# Substitutions in a nanobody against RimP

An arginine projects from a helix, one turn from an isoleucine and close to a strand whose backbone is open to hydrogen bonding. This site belongs to the target, ribosome maturation factor RimP from Bacteroidota, shown here as a sequence that may cover only one domain. All structures and effects below come from computation, not experiment.

Target: MIKRQEIEDLIAEQLEGTDQFLVELTINEANKIQVFLDSDSQLTITDCIKVSRQIESNLDREEDDFELNVSSAGLDLPLRKQRQYKKHLNKLMKIKTNNDETLLLRMDKVNDKSIEGIPLKKNKNAKKGAKKQFIELERVEIPFSSIIEGKIEVVF

Starting nanobody: QVQLVESGGGLVQPGGSLRLSCAASRSLSPSTIGGWYRQAPGKERESVASHVSERVNVYADSVKGRFTISRDNAKNTVYLQMNSLKPEDTAVYYCTTRDEVTGEESWGQGTQVTVSS

Computed backbone of the complex, before any changes:
């Protein structure tokens, strides 16, 4: 039986001394292992292959039947870890808070326990194609503890 | 030198599926990683998926959950099953192999995938 902690330990060992980290690990009843990684900089497929080699070599010695998929965490997934926020400074984000409010935020600072930025509200008087589609609101600080979901928002 | 021949490209509507095949001219060793790259007009070539071993696959962020790479050793063929295709997937797709023991690397000529309505 494949144990989650053993996989986590193998990943931590491989990533020691790098700017890479585990975002999410799932193991289903059929021993299908999915690993999602991220980094403070750029994560490559080569980086993912190295992690896959570390895991495979240790599981293969145990002769367990398994399937392993390793990927980067994408922009289309919600941010799962506080550490992911820092590389997205000055990007537009959709932030859902624990009081069920959703903010469109241009995040410009990440603190140890919070993020800061300028909330944006759609400008009702703007014509389509106008440069100012949004009105900037008063700066806010949002604790990570109050964030239910954060996701990068693409605005054209 | 291993020769690689891609097939299965074409024109497909958004949401559609395609299966790319890459036939190798000879048997691929167990130490050979098979993979797919793609290059869209005006963009740099990017890695899409790698078949690392019979139990291990690695995917680019942009295709995870939609694409599946596999390998049939009896046919010396690497496959890329592409589901839920988006216009952003439009590119020339290249099959690649790299033998991790010898360092030998091979590339196919590419097959065009176009996703448009």
């Amino acid at each position: 039986m494949i144990k989650r902690q053993e996989i986590e330990d193998l990943i931590a060992e491989q990533l020691e001394g790098t700017d890479q980290f585990l975002v999410e690990l799932t193991i289903n009843e059929a021993n299908k292992i999915q690993v999602f990684l991220d980094s403070d900089s750029q994560l490559t497929i080569t980086d993912c292959i190295k992690v896959s080699r570390q895991i495979e070599s240790n599981l293969d010695r145990e002769e367990d039947d398994f399937e392993l998929n390793v990927s980067s965490a994408g922009l289309d997934l919600p941010l799962r870890k506080q550490r992911q926020y820092k590389k997205h400074l000055n990007k537009l984000m959709k932030i859902k808070t624990n009081n069920d409010e959703t903010l469109l935020l241009r995040m410009d600072k990440v603190n140890d326990k919070s993020i800061e930025g300028i909330p944006l509200k759609k400008n009702k008087n703007a014509k389509k194609g106008a440069k100012k589609q949004f009105i900037e609101l008063e700066r806010v600080e949002i604790p990570f503890s109050s964030i239910i979901e954060g996701k990068i928002e693409v605005v054209f | 030198q291993v020769q690689l021949v891609e097939s299965g490209g074409g024109l497909v509507q958004p949401g559609g599926s395609l299966r790319l095949s890459c036939a190798a001219s000879r048997s691929l060793s167990p130490s050979t990683i098979g993979g797919w790259y793609r290059q869209a007009p005006g963009k740099e070539r990017e890695s899409v998926a790698s078949h690392v071993s019979e139990r291990v696959n690695v995917y680019a962020d942009s295709v995870k959950g939609r694409f599946t790479i596999s390998r049939d050793n009896a046919k010396n063929t690497v496959y890329l099953q592409m589901n839920s295709l988006k216009p952003e997937d439009t590119a020339v797709y290249y099959c690649t192999t790299r033998d991790e023991v010898t360092g030998e690397e091979s590339w196919g000529q590419g097959t065009q995938v176009t996703v448009s309505s």

Numbering is sequential along each chain, with no antibody scheme applied. At the start, the binder's CDR2 pairs with the target strand at Leu68 and Val70, its valines meet the helix, and CDR3 Glu100 forms a salt bridge with target Arg53. Substitutions are always in the binder, and each candidate is compared with the baseline, the best design so far.

## 1. p.Ser50Leu, p.Arg55Phe

With these CDR2 substitutions, predicted binding is far weaker. Binder Ser50 only grazes target Ile45 and Ile49, while Arg55 forms a salt bridge with target Asp60 and touches Phe66. Phenylalanine cannot supply that charge, and leucine adds bulk, but no reliable pose emerges to show which matters.

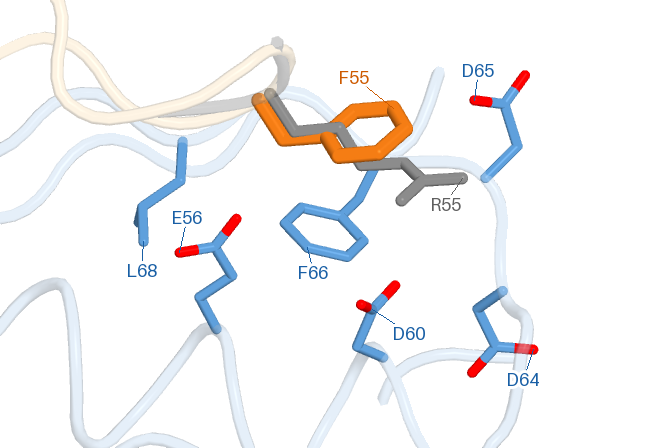
p.Arg55Phe laid onto the baseline pose near target Asp60 and Phe66, with the old side chain gray, the new one orange and target residues blue. Here and below, any dashes link polar atoms that lie close in one sampled model; only those that persist from model to model count as bonds in the text.

## 2. p.Val52Tyr, p.Asn57Lys

This candidate is a much poorer predicted binder and cannot be placed confidently. In the baseline's CDR2, Val52 rests against target Ile49 and Arg53, and the Asn57 backbone bonds to target Leu68 and Val70. Tyrosine may be too large for the valine's space, though the lysine could also contribute.

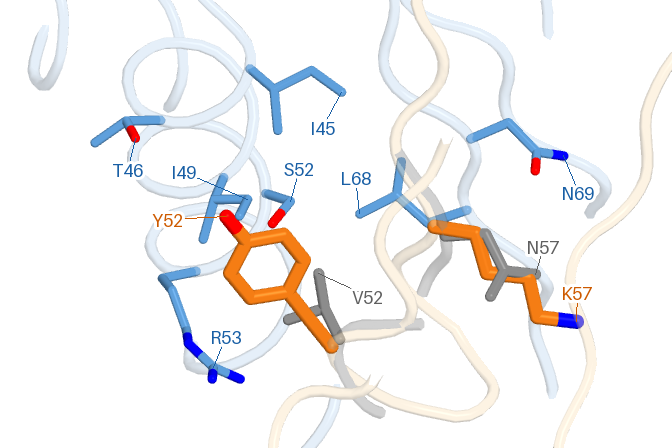
p.Val52Tyr and p.Asn57Lys laid onto the baseline pose near target Ile49, Arg53 and Leu68.

## 3. p.Arg55Gly, p.Tyr59Asn, p.Arg98Phe

Predicted binding is stronger, and these three substitutions enter the baseline. Binder Gly55 gives up the salt bridge and the Phe66 contact but keeps the backbone bond to target Leu68. Asn59 retains the pairing with target Val70 and adds hydrogen bonds to Asn69 and Ser71, while binder Glu54 gains a backbone hydrogen bond to target Arg61.

CDR3 position 98 has no steady contact before or after. The added polar bonds plausibly outweigh the lost bridge, although no substitution is tested alone.

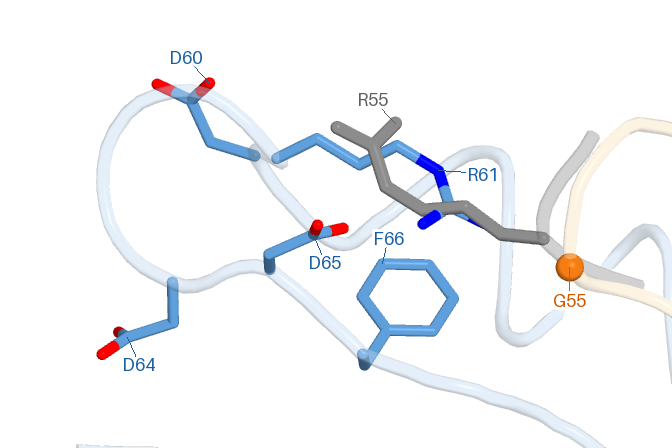
p.Arg55Gly beside target Asp60, Arg61 and Phe66.

## 4. p.Ser53His, p.Val56Tyr

These substitutions make predicted binding much weaker, leaving the pose uncertain. In CDR2, Ser53 hydrogen-bonds to target Glu56, and Val56 sits against target Glu56 and Leu68. Two rings may crowd this junction of helix and strand.

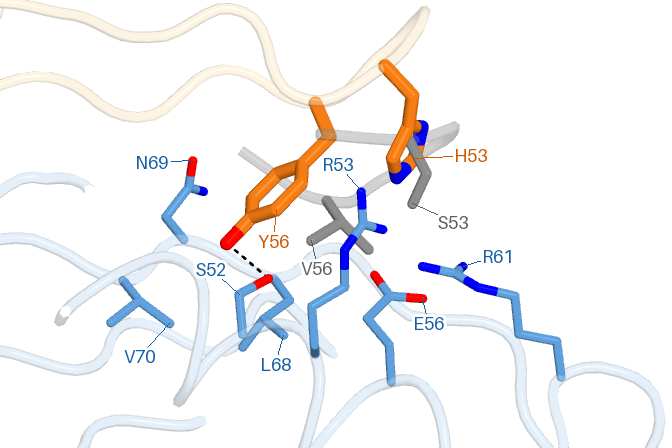
p.Val56Tyr and p.Ser53His near target Arg53, Glu56 and Leu68.

## 5. p.Ile33Thr, p.Val58Ile

Predicted binding is essentially unchanged, so the baseline stays. CDR1 Thr33 touches target Ile49 as isoleucine does. CDR2 Ile58 keeps the valine's contacts with target Ile45, Cys48 and Ile49 and also reaches Val70. Meanwhile, framework Ser47 loses target Ile45 and framework Asp61 loses target Gly74, which may offset the extra packing.

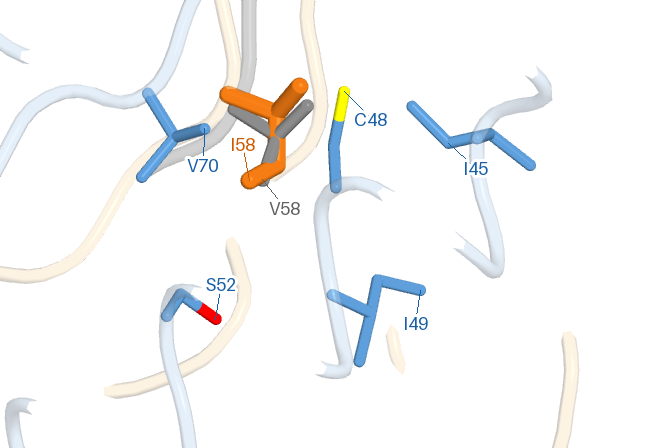
p.Val58Ile among target Ile45, Cys48, Ile49 and Val70.

## 6. p.Pro30Ser, p.Gly55Arg, p.Asn59Tyr

The result is a poorer predicted binder. Binder Arg55 regains target Phe66 without restoring the salt bridge, and Tyr59 drops the hydrogen bonds to target Asn69 and Ser71. Binder Glu54 loses its bond to target Arg61, although Val52 gains one to target Arg53. CDR1 position 30 makes no lasting contact either way. The net loss of polar bonds is a likely cause.

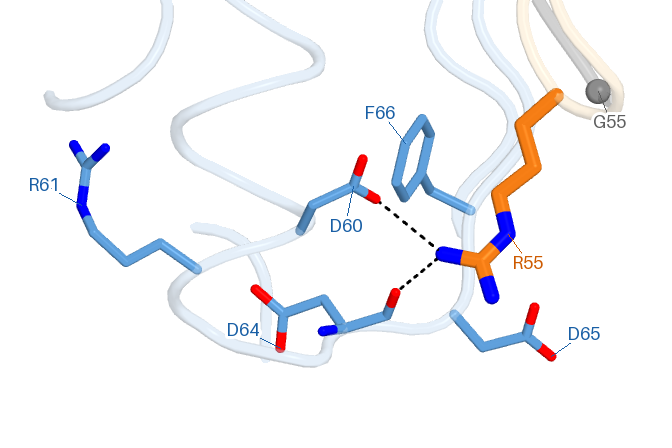
p.Gly55Arg beside target Asp60, Arg61 and Phe66.

## 7. p.Ser53Asp, p.Val56Met, p.Asn59Ser

Far weaker predicted binding follows, with no dependable pose. Aspartate puts a negative charge where binder Ser53 bonds to the acidic target Glu56, so repulsion is plausible. Methionine also lengthens a compact side chain, and serine may not reach the partners of binder Asn59.

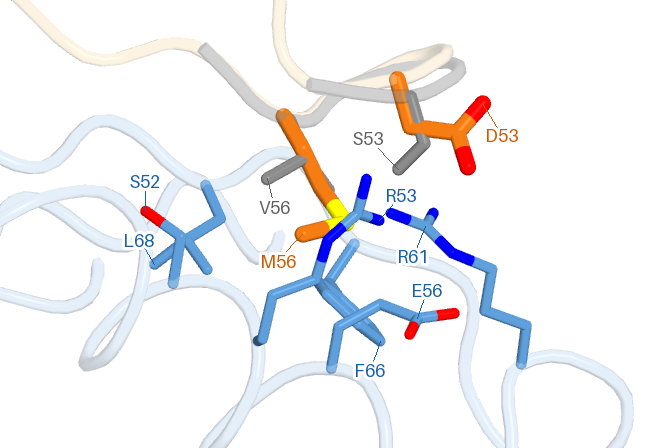
p.Val56Met and p.Ser53Asp near target Glu56 and Leu68.

## 8. p.Val56Leu, p.Asn57Leu

The double leucine candidate is a far poorer predicted binder, and its placement is unresolved. Both positions lie in the binder segment that runs alongside target Leu68. Valine's branched shape favors an extended strand and may fit here better than leucine, though position 57 changes too.

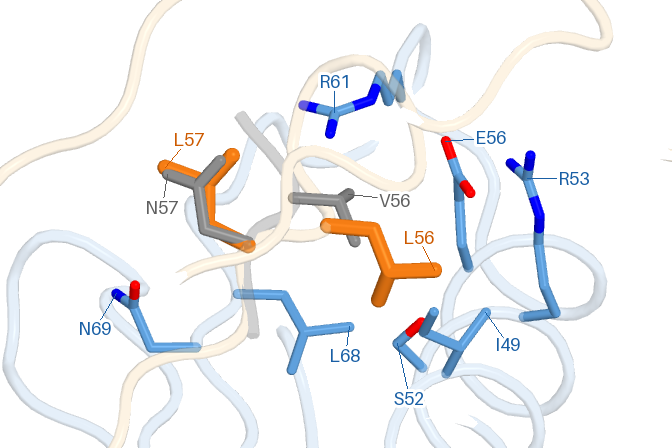
p.Val56Leu and p.Asn57Leu laid onto the baseline pose near target Glu56, Leu68 and Asn69.

## 9. p.Ser53Tyr, p.Gly55Lys

Predicted binding is much weaker, and the model settles on no convincing complex. Tyrosine carries its hydroxyl much farther out than serine, probably too far to preserve the bond to target Glu56. Lysine adds a long, charged chain where binder Gly55 bonds to target Leu68 through backbone alone.

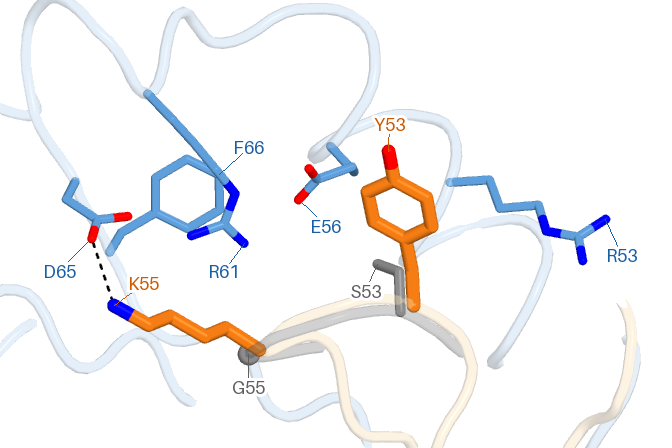
p.Gly55Lys and p.Ser53Tyr near target Glu56, Arg61 and Phe66.

## 10. p.Ser53Phe, p.Glu54Gln, p.Val58Asn

Together these give a much poorer predicted binder with no trustworthy pose. Phenylalanine has no hydroxyl for target Glu56, and asparagine brings a polar group to the nonpolar patch of target Ile45, Cys48 and Ile49. Glutamine could in principle keep binder Glu54's backbone bond to target Arg61.

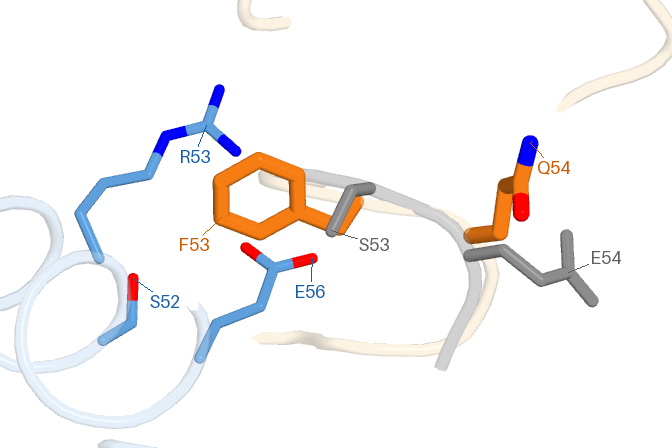
p.Ser53Phe and p.Glu54Gln laid onto the baseline pose near target Arg53 and Glu56.

## 11. p.Ser50Thr, p.Asn57Phe

This pair yields a better predicted binder and is carried forward. Binder Thr50, like serine, only brushes target Ile45 and Ile49. Phe57 preserves the backbone bonds to target Leu68 and Val70 and lays its ring against Glu67. That added surface is the likelier source of the gain, though it is not isolated.

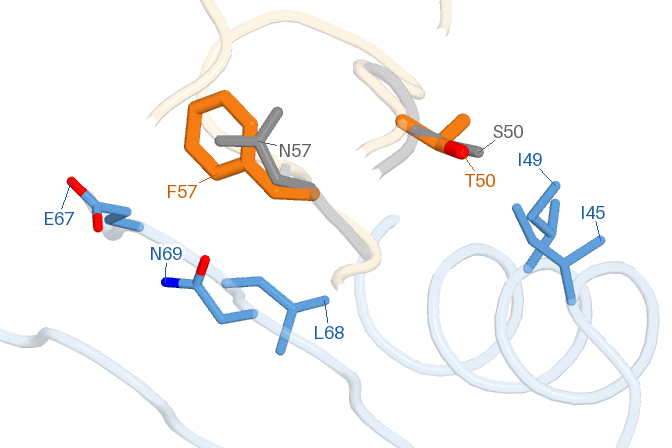
p.Asn57Phe and p.Ser50Thr with target Ile45, Ile49 and Glu67.

## 12. p.Ser53Asn, p.Gly55Gln

Predicted binding is far weaker, and the binding mode is unclear. Asparagine can donate a hydrogen bond, but may lack serine's fit beside target Glu56. Glutamine simultaneously adds a side chain at the binder position bonded to target Leu68.

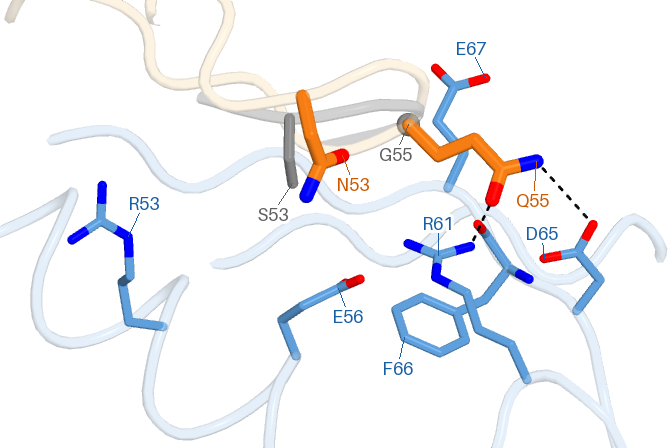
p.Gly55Gln and p.Ser53Asn near target Glu56, Arg61 and Phe66.

## 13. p.Ile33Asn, p.Ser53Tyr

Here the candidate is a far poorer predicted binder, without a credible pose. Asparagine makes the CDR1 contact with target Ile49 polar, while tyrosine displaces the short hydroxyl serving target Glu56. Sharing p.Ser53Tyr with candidate 9 makes that substitution the main suspect.

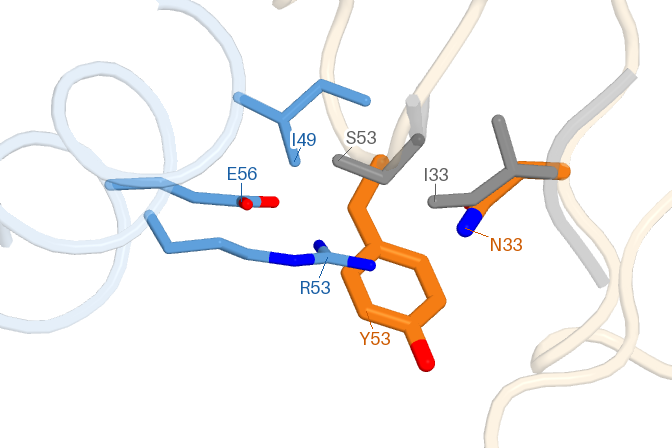
p.Ile33Asn and p.Ser53Tyr laid onto the baseline pose near target Ile49, Arg53 and Glu56.

## 14. p.Phe57Asn, p.Asn59Tyr

Restoring these two starting residues leaves predicted binding weaker. Binder Asn57 loses target Glu67, and Tyr59 leans on target Asn69 in place of hydrogen-bonding to Asn69 and Ser71. Backbone pairing with Leu68 and Val70 survives, suggesting that the side chains add something beyond it.

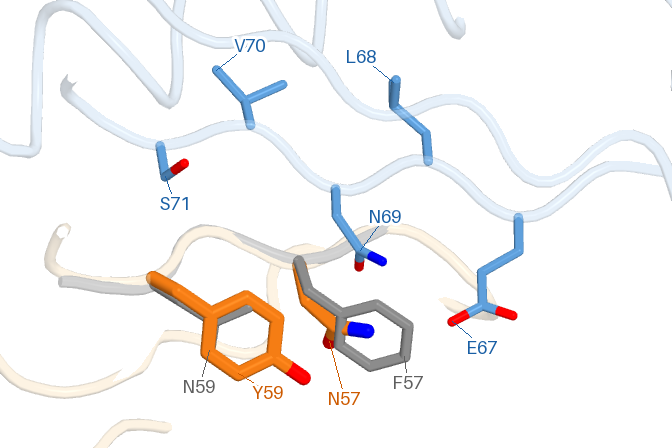
p.Asn59Tyr and p.Phe57Asn along target Glu67 to Ser71.

## 15. p.Ile33Pro, p.Phe57Tyr

Stronger predicted binding makes this the new baseline. Binder Pro33 still touches target Ile49, and Tyr57 keeps the phenylalanine's contacts. Binder Ser31 gains a backbone hydrogen bond to target Arg53, while Asn59 gains backbone-mediated bonds to target Asn69 and Ser72 and loses the one to Ser71. Framework Lys64 leaves target Phe36. Proline may reshape CDR1 favorably, but the two substitutions' effects cannot be separated.

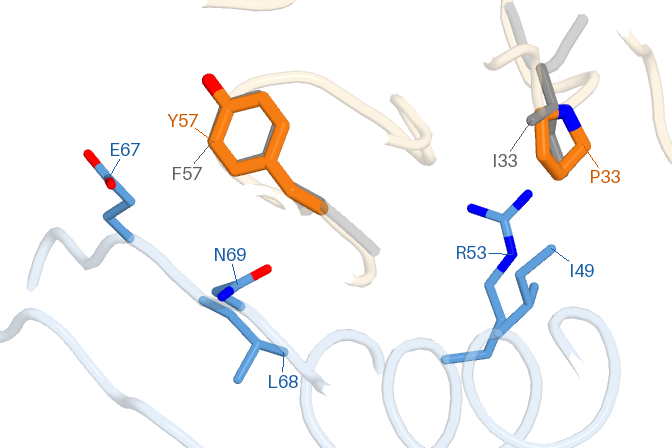
p.Phe57Tyr and p.Ile33Pro with target Ile49, Arg53 and Glu67.

## 16. p.Thr50His, p.Ser53Ala

Predicted binding is much weaker, and no pose is well supported. Alanine removes the hydroxyl that bonds to target Glu56 without adding bulk, hinting that the bond itself matters. However, histidine could also crowd target Ile45 and Ile49.

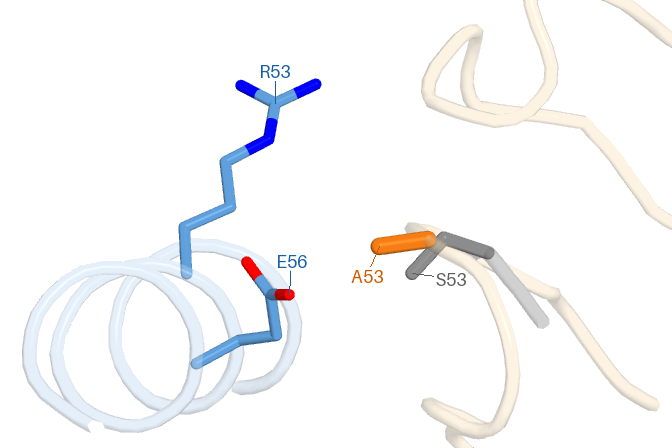
p.Ser53Ala near target Arg53 and Glu56.

## The final design

Candidate 15 is the best overall, a far better predicted binder than the start, with a confidently modelled interface. It carries p.Ile33Pro, p.Ser50Thr, p.Arg55Gly, p.Asn57Tyr, p.Tyr59Asn and p.Arg98Phe. In this model, binder Phe98 rests against target Ile45 and Ile49.

Final sequence: QVQLVESGGGLVQPGGSLRLSCAASRSLSPSTPGGWYRQAPGKERESVATHVSEGVYVNADSVKGRFTISRDNAKNTVYLQMNSLKPEDTAVYYCTTFDEVTGEESWGQGTQVTVSS

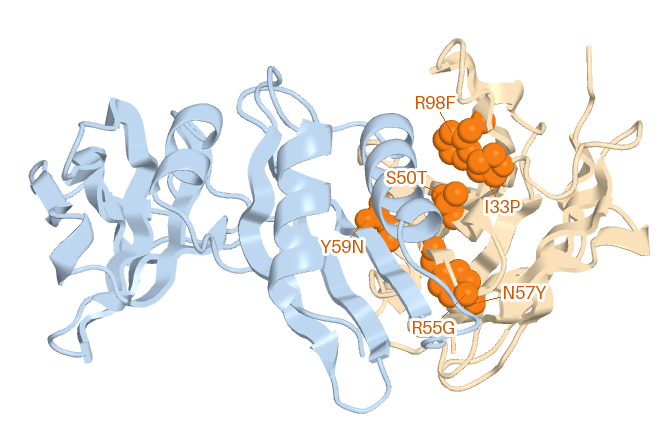
The final complex, with the target pale blue, the binder pale orange and side chains that differ from the start as orange spheres.

## What this target wants

The predictions favor a CDR2 paired backbone to backbone with target Leu68 and Val70 through binder positions 55, 57 and 59. The preferred combination has glycine at 55, an aromatic ring at 57 against target Glu67, and asparagine at 59 for hydrogen bonds along the strand.

On the helix, they favor nonpolar cover for target Ile45 and Ile49 from binder Pro33, Val52, Val58 and Phe98, with Glu100 countering target Arg53. Binder Ser53 and Val56 are best kept beside target Glu56: every candidate replacing either is a far poorer predicted binder, though always with another substitution present.

The predictions argue against replacing that serine, adding bulk at binder positions 52 and 56, going beyond threonine's size at 50, or putting an amide at 58. Since all substitutions come in groups, these preferences remain inferences.